# Shaping a nanobody against the kinase RsbW

The target is the bacterial serine-protein kinase RsbW: MPSTQATRSPQRERRVVLTIPARSDYLVLTRLALAAICRAAEFELADVADLKLAVTEAAEAFMDEAPAAQRPPAAATRTLAIDFRLDRDALHIELSCPGGTGGRGLPELARAIITATVDEFDAGDDRLTLVKRLPSARV

The starting nanobody is: QVQLVETGGGLVQPGGSLRLSCTASGFTVGDYHMTWYRQAPGKQRELVAVIFARSDSANYTDSVRGRFTISRDNTKNMVYLQMNSLKPEDTAVYYCNVLHGDSWGQGTQVTVSS

The two are predicted to dock like this:
Amino acid sequence: MPSTQATRSPQRERRVVLTIPARSDYLVLTRLALAAICRAAEFELADVADLKLAVTEAAEAFMDEAPAAQRPPAAATRTLAIDFRLDRDALHIELSCPGGTGGRGLPELARAIITATVDEFDAGDDRLTLVKRLPSARV
Amino acid sequence: QVQLVETGGGLVQPGGSLRLSCTASGFTVGDYHMTWYRQAPGKQRELVAVIFARSDSANYTDSVRGRFTISRDNTKNMVYLQMNSLKPEDTAVYYCNVLHGDSWGQGTQVTVSS
Repeated sequence: MPSTQATRSPQRERRVVLTIPARSDYLVLTRLALAAICRAAEFELADVADLKLAVTEAAEAFMDEAPAAQRPPAAATRTLAIDFRLDRDALHIELSCPGGTGGRGLPELARAIITATVDEFDAGDDRLTLVKRLPSARV
Repeated sequence: QVQLVETGGGLVQPGGSLRLSCTASGFTVGDYHMTWYRQAPGKQRELVAVIFARSDSANYTDSVRGRFTISRDNTKNMVYLQMNSLKPEDTAVYYCNVLHGDSWGQGTQVTVSS
């Protein structure tokens, strides 16, 4: 049975899920994954820069701010899931942190940045959703 | 190659002013959102200010709003941070940035002390 012949079919949608500790020093992994996903799409360099800035500000809403030495061992690190879904029209990014409340408390500067860098933005208590349209979806 | 060089830091008394400069090469500052970050000893790096591409509007973190002004000069390819009414809590290394990439410049030290 040929196992590789389907690789020639265009994939309309791609989905990558990244799970990291909810700590700022892991955010570089999120930006690397984003860059790889954007390479497969029609995004320009400025769009990639916008998305990196937006995702960073959105993820910071869920980060643990206390130094690790001051946190109880059982609550040392929550996890942040970043779900990238690329369809024919847009890149959809959903950040989720179960038990988090950071999405509702997004600072004004972070909100201003996200609003200026993505096409759609929705914030809840434990999740944030970002949408950036592909250049080809504008006709 | 993209390069960002921060200058203008120094030692200043509380209530004083400094103007930081960011010299950019390898890209045009007007085409991108440009940011200033700062990192105080023992703290995480924090975003301080942004100037948005094409619209030239700006925004600031609450602790500096009304005291700091971000601006740019497209003809010199530079970004500035005018810091007024400085407080000891503004003491940090200040960095400009363009892509929130993995590389940062050396930054410029600002120390506010009496």

Numbering runs sequentially along each chain, not by an antibody scheme. The site is helical: target L109, A112, I113 and A116 form a hydrophobic patch, while L45, A46, A49 and L53 offer more nonpolar surface among the charges of R31, D50 and K52. All structures and changes in binding here come from a computational model, not from measurement.

## The three CDRs

The starting nanobody is our working design, and the first variant is H33→W + F52→Y + H100→Y + G101→S. Binder H33 hydrogen-bonds to target D50, F52 rests on target A112, I113 and A116, H100 meets target R31 and T56, and G101 has no steady partner. Predicted binding is far weaker. The variant cannot be placed reliably, so no contacts explain the loss.

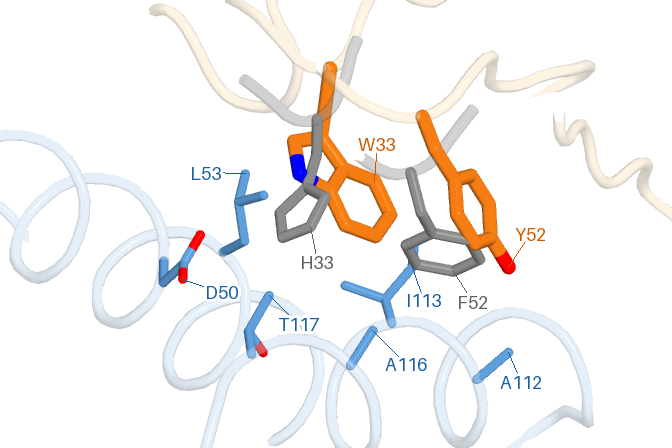
H33→W and F52→Y near target D50, I113 and A116, with old side chains gray, new ones orange and target residues blue. Dashes in these pictures mark polar contacts in a single prediction; only those that persist from model to model count as bonds in the text.

Next comes Y32→N + F52→P + H100→N + D102→L. Binder Y32 touches target A46, D102 grazes target V28 and R31, and H100 has a backbone hydrogen bond with that arginine. The modelled interface deteriorates sharply, leaving no dependable pose. Removing three rings at once may cost too much packing.

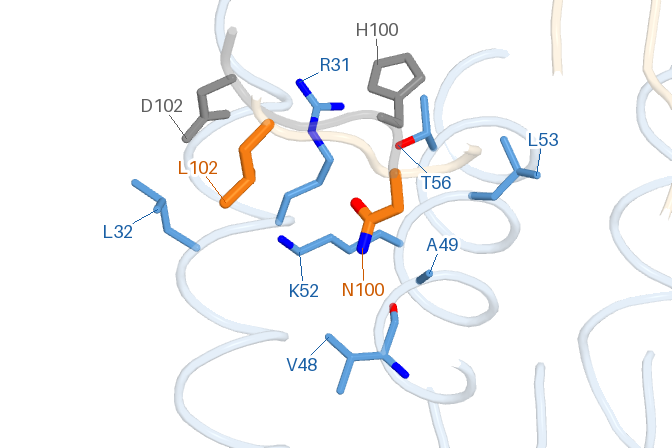
H100→N and D102→L, overlaid on the earlier pose, near target R31, K52 and T56.

F52→R + N59→R + L99→I + H100→R introduces three arginines. Binder N59 lies beside F52 against target L109 and A112, and L99 contacts target A49. This is expected to be a far weaker binder, and its placement is uncertain. Burying charge on the hydrophobic patch is one possible cost.

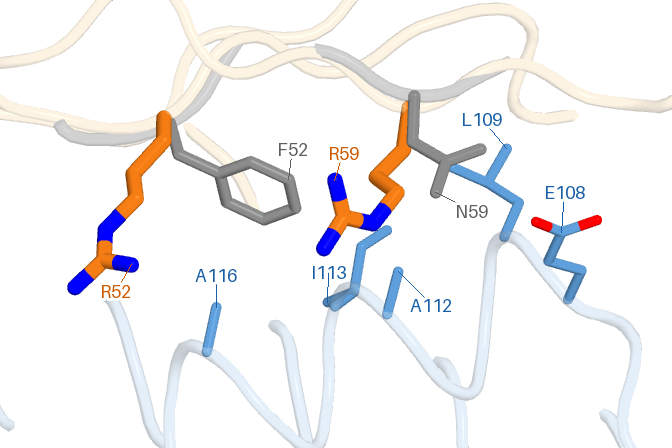
F52→R and N59→R, overlaid on the earlier pose, near target E108, L109, A112 and I113.

Y32→S + F52→P + N59→D + L99→Q replaces the residues covering target A46, A49 and much of the hydrophobic patch. The combination is computed to be strongly unfavorable. No clear pose emerges, perhaps because these smaller or more polar side chains cover nonpolar surface poorly.

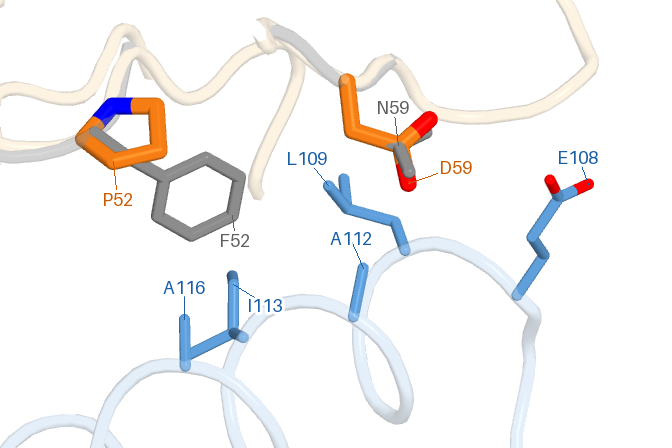
N59→D and F52→P, overlaid on the earlier pose, near target E108, L109, A112 and A116.

F52→P + L99→D changes just the ring on the hydrophobic patch and the leucine on target A49. Predicted binding is again much weaker, with the orientation unresolved. Proline could distort CDR2, and aspartate is costly to bury against alanine, but the effects cannot be separated.

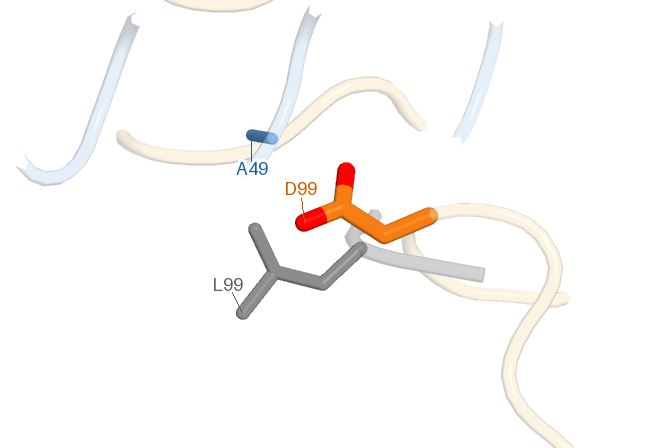
L99→D beside target A49.

H33→W + H100→Y enlarges the histidines that engage target D50 and, in CDR3, target R31 and T56. The modelled interface deteriorates greatly, and no trustworthy pose remains. In this background, then, the pair does harm without the other two substitutions of the first variant.

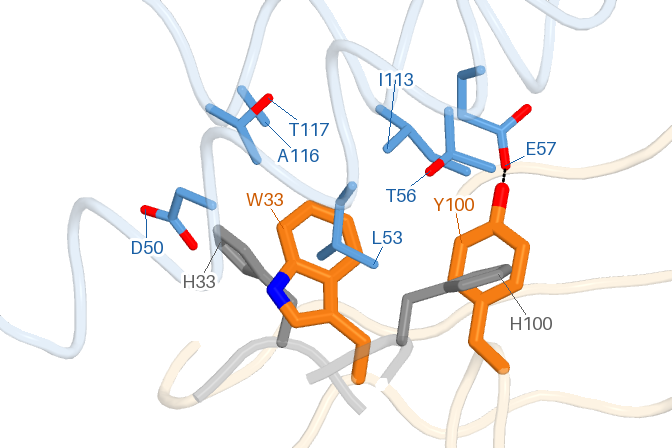
H33→W and H100→Y near target D50, L53, T56 and T117.

## The surface around target A49

Y32→F + L99→F removes a hydroxyl from the ring on target A46 and makes the residue on target A49 aromatic. Predicted binding is stronger, and this becomes the working design. Binder F32 spreads over target L45, A46 and A49, whereas F99 only skims target A49 and K52. Broader nonpolar packing at position 32 is a plausible reason, although neither substitution is tested alone. In this model, binder D102 also forms a salt bridge with target K52.

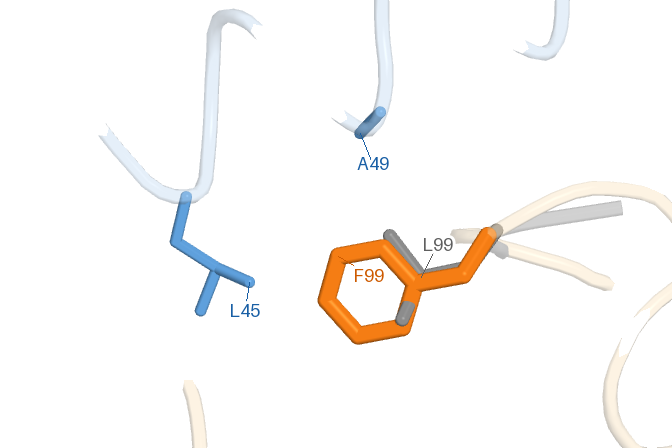
L99→F beside target L45 and A49.

## The hydrophobic patch and the basic residues

With F32 and F99 carried forward, V50→W + D102→Y alters a valine lying against target L109 and I113 and the aspartate paired with target K52. The design is expected to be a much weaker binder. It has no settled pose; crowding at position 50 and loss of the salt bridge are both candidates.

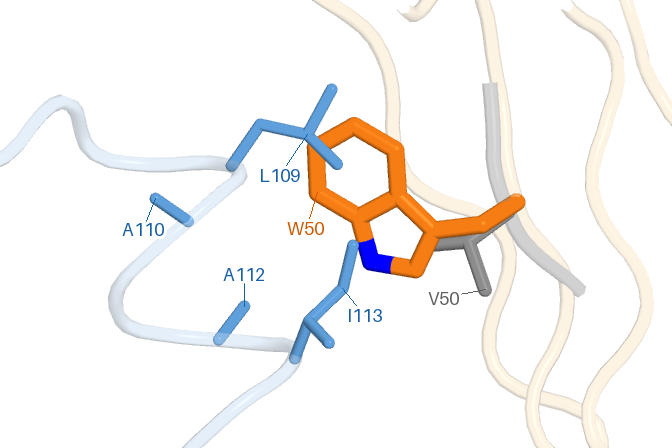
V50→W, overlaid on the earlier pose, near target L109, A112 and I113.

G101→R + D102→H replaces a glycine without steady contacts and the same aspartate. The pair is computed to be highly unfavorable. Binder R101 only brushes target R31, and H102 is similarly loose against target V28 and R31. Binder F32 loses target A46 and A49, H33 takes over from T35 on target L53, and binder Q44 reaches target E65. A more positive loop probably suits target R31 and K52 poorly.

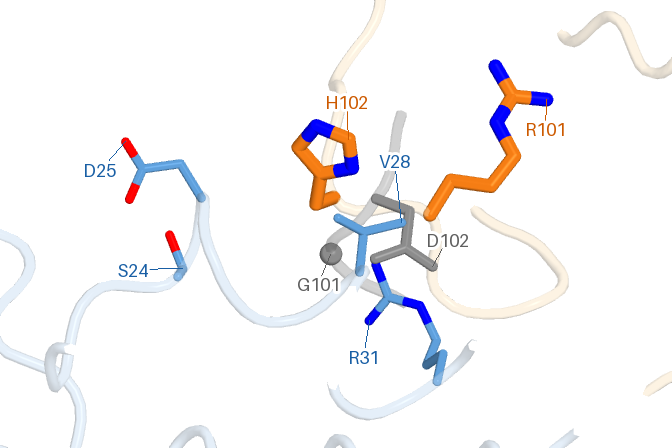
D102→H and G101→R near target S24, D25, V28 and R31, with the old binder overlaid on the new pose.

## CDR1 and CDR3 along the D50 helix

In F32→L + T35→I + F52→E + F99→E, binder F32 starts on target L45, A46 and A49, T35 on target L53, F52 on the hydrophobic patch, and F99 loosely by target A49 and K52. Predicted binding is far weaker, with no reliable placement. Exchanging three aromatic rings for a leucine and two acids may sacrifice too much nonpolar contact.

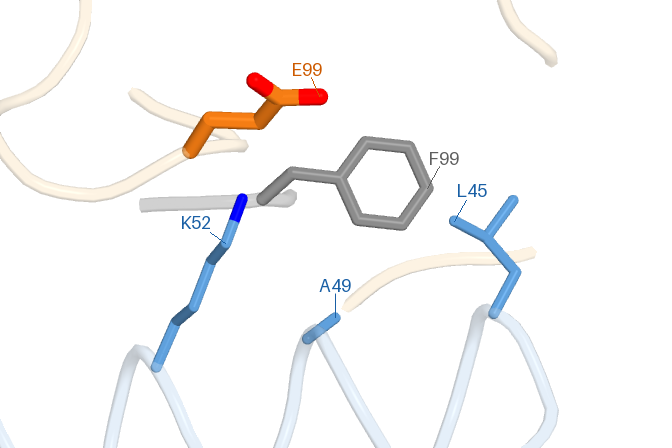
F99→E near target L45, A49 and K52.

F32→Y + H33→W restores the hydroxyl at position 32 and replaces the histidine that bonds to target D50 and touches T117. The modelled interface deteriorates markedly. Binder W33 keeps the hydrogen bond and contacts target L53, I113, A116 and T117, but binder F52 loses I113 and A116, and Y32 retains only target A49. The tryptophan seems to compete with F52 for the same surface, so one residue's added contacts need not help the whole.

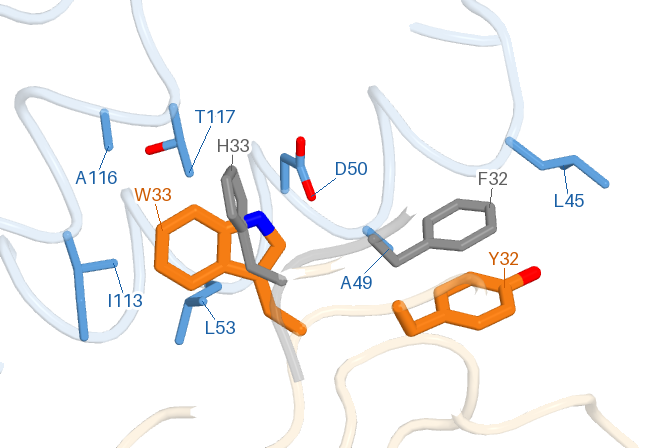
H33→W and F32→Y near target A49, D50, L53, I113 and A116.

F32→L + F99→Y + G101→D + D102→N shrinks the residue over target L45, A46 and A49, modifies the loosely held F99, and moves the acid paired with target K52 back one position. This is expected to be a weaker binder. Binder Y99 reaches target R31, L53 and T56, and N102 touches target V28 and hydrogen-bonds to R31. However, binder L32 scarcely reaches target A49 and the salt bridge is gone, losses that may outweigh the gains.

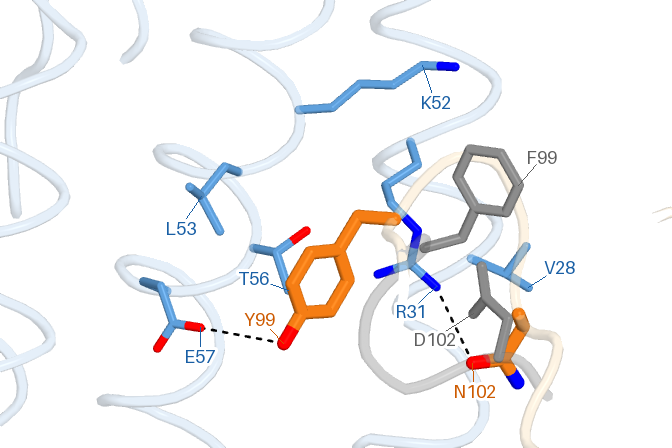
F99→Y and D102→N near target V28, R31, L53 and T56, with the old binder overlaid on the new pose.

H33→W + F99→L changes the partner of target D50 and T117 and returns the light contact with target A49 to leucine. The result is computed to be very unfavorable. Without a credible pose, the contacts offer no explanation.

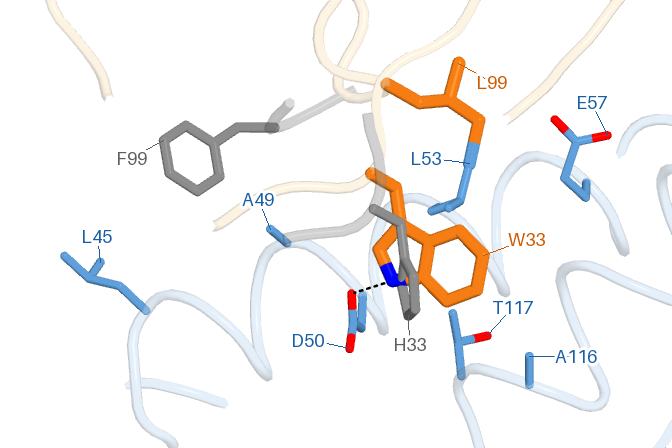
H33→W and F99→L near target A49, D50, L53 and T117.

F32→Y + H33→W + F52→K + H100→Y revisits the CDR1 pair, also replacing F52 on the hydrophobic patch and H100, which now just grazes target K52. Predicted binding is about unchanged, and the working design stays. Binder W33 covers target L53, A116 and T117 without bonding to D50, Y32 meets target A46 and A49, and Y100 finds target L45. The binder's new lysine has no steady partner. Together, the two added substitutions offset the CDR1 pair's cost, perhaps by easing competition with W33 and adding contact through Y100.

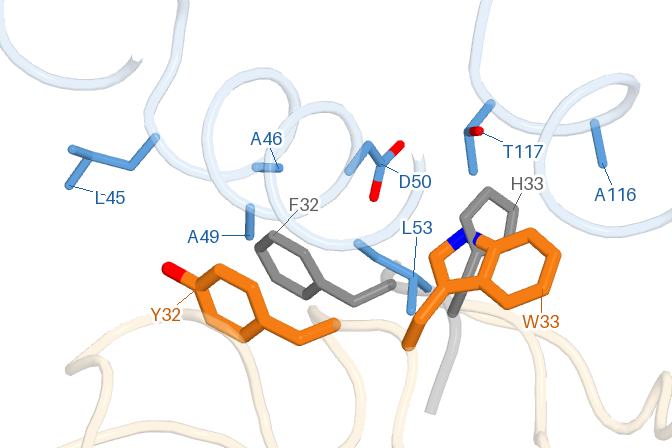
H33→W and F32→Y near target A46, A49, D50, L53 and A116.

## CDR3 between target R31 and K52

F99→W + H100→V + G101→S + D102→E rewrites a stretch in which F99 and H100 make only glancing contacts, G101 makes no steady one, and D102 pairs with target K52. The modelled interface improves, and all four substitutions enter the working design. Binder W99 lies against target R31, K52 and L53, with a backbone hydrogen bond to K52. Binder V100 meets target L45, while E102 touches target V28 and forms salt bridges with both R31 and K52. Binder S101 stays unengaged, and framework L47 gains target E57. The larger ring and longer acid probably reach partners their predecessors could not, though the credit belongs to the set.

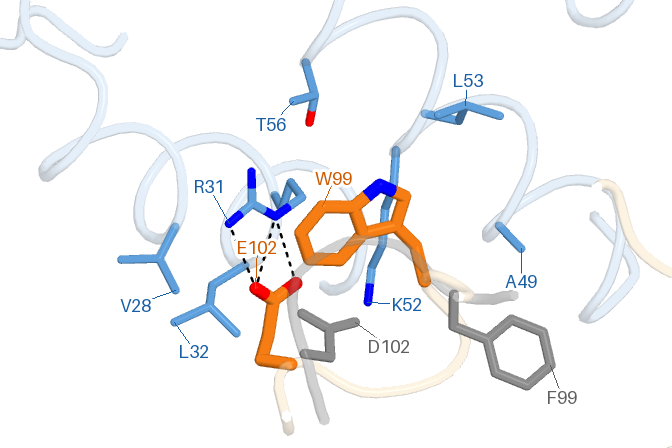
F99→W and D102→E near target V28, R31, K52 and L53.

H33→R + V50→G + W99→D + E102→W replaces the partners of target D50 and I113, along with the ring and acid engaging target R31 and K52. Predicted binding is far weaker, and the substitutions are dropped. No pose is well supported; lost packing and salt bridges are likely contributors.

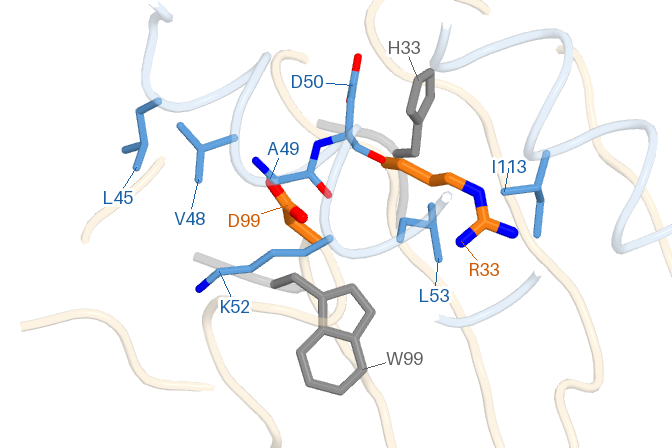
W99→D and H33→R, overlaid on the earlier pose, near target A49, D50, K52 and L53.

## The whole interface

The best design carries Y32→F + L99→W + H100→V + G101→S + D102→E. Its interface is modelled with confidence, and it is expected to be a far stronger binder than the start.

Its sequence is: QVQLVETGGGLVQPGGSLRLSCTASGFTVGDFHMTWYRQAPGKQRELVAVIFARSDSANYTDSVRGRFTISRDNTKNMVYLQMNSLKPEDTAVYYCNVWVSESWGQGTQVTVSS

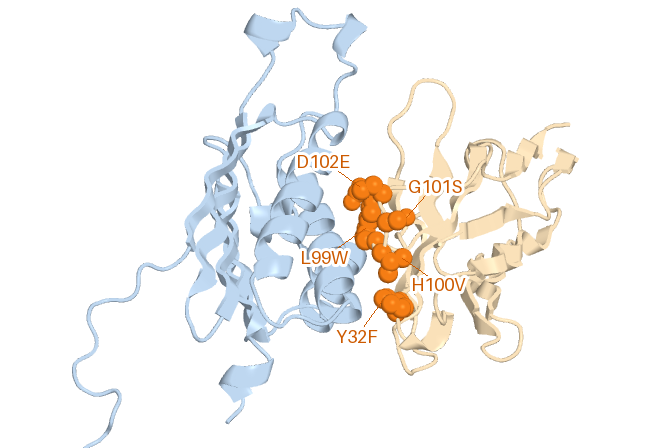
The final complex, with the target pale blue, the binder pale orange and side chains that differ from the start as orange spheres.

The predictions favor nonpolar cover along the target's L45 to L53 stretch: phenylalanine at binder position 32, a large aromatic at 99 and a hydrophobic residue at 100. They also favor an acid at 102 long enough to reach both target R31 and K52. These preferences all come from combined substitutions.

Elsewhere, the favored design keeps binder H33 bonded to target D50, binder L47, V50, F52 and N59 over the hydrophobic patch, and binder R65 paired with target E108. The predictions argue against combinations with proline at 52, an acid at 99 or no acid at 102. Tryptophan at 33 is also best avoided, since it breaks even only when positions 52 and 100 change with it, and not always then.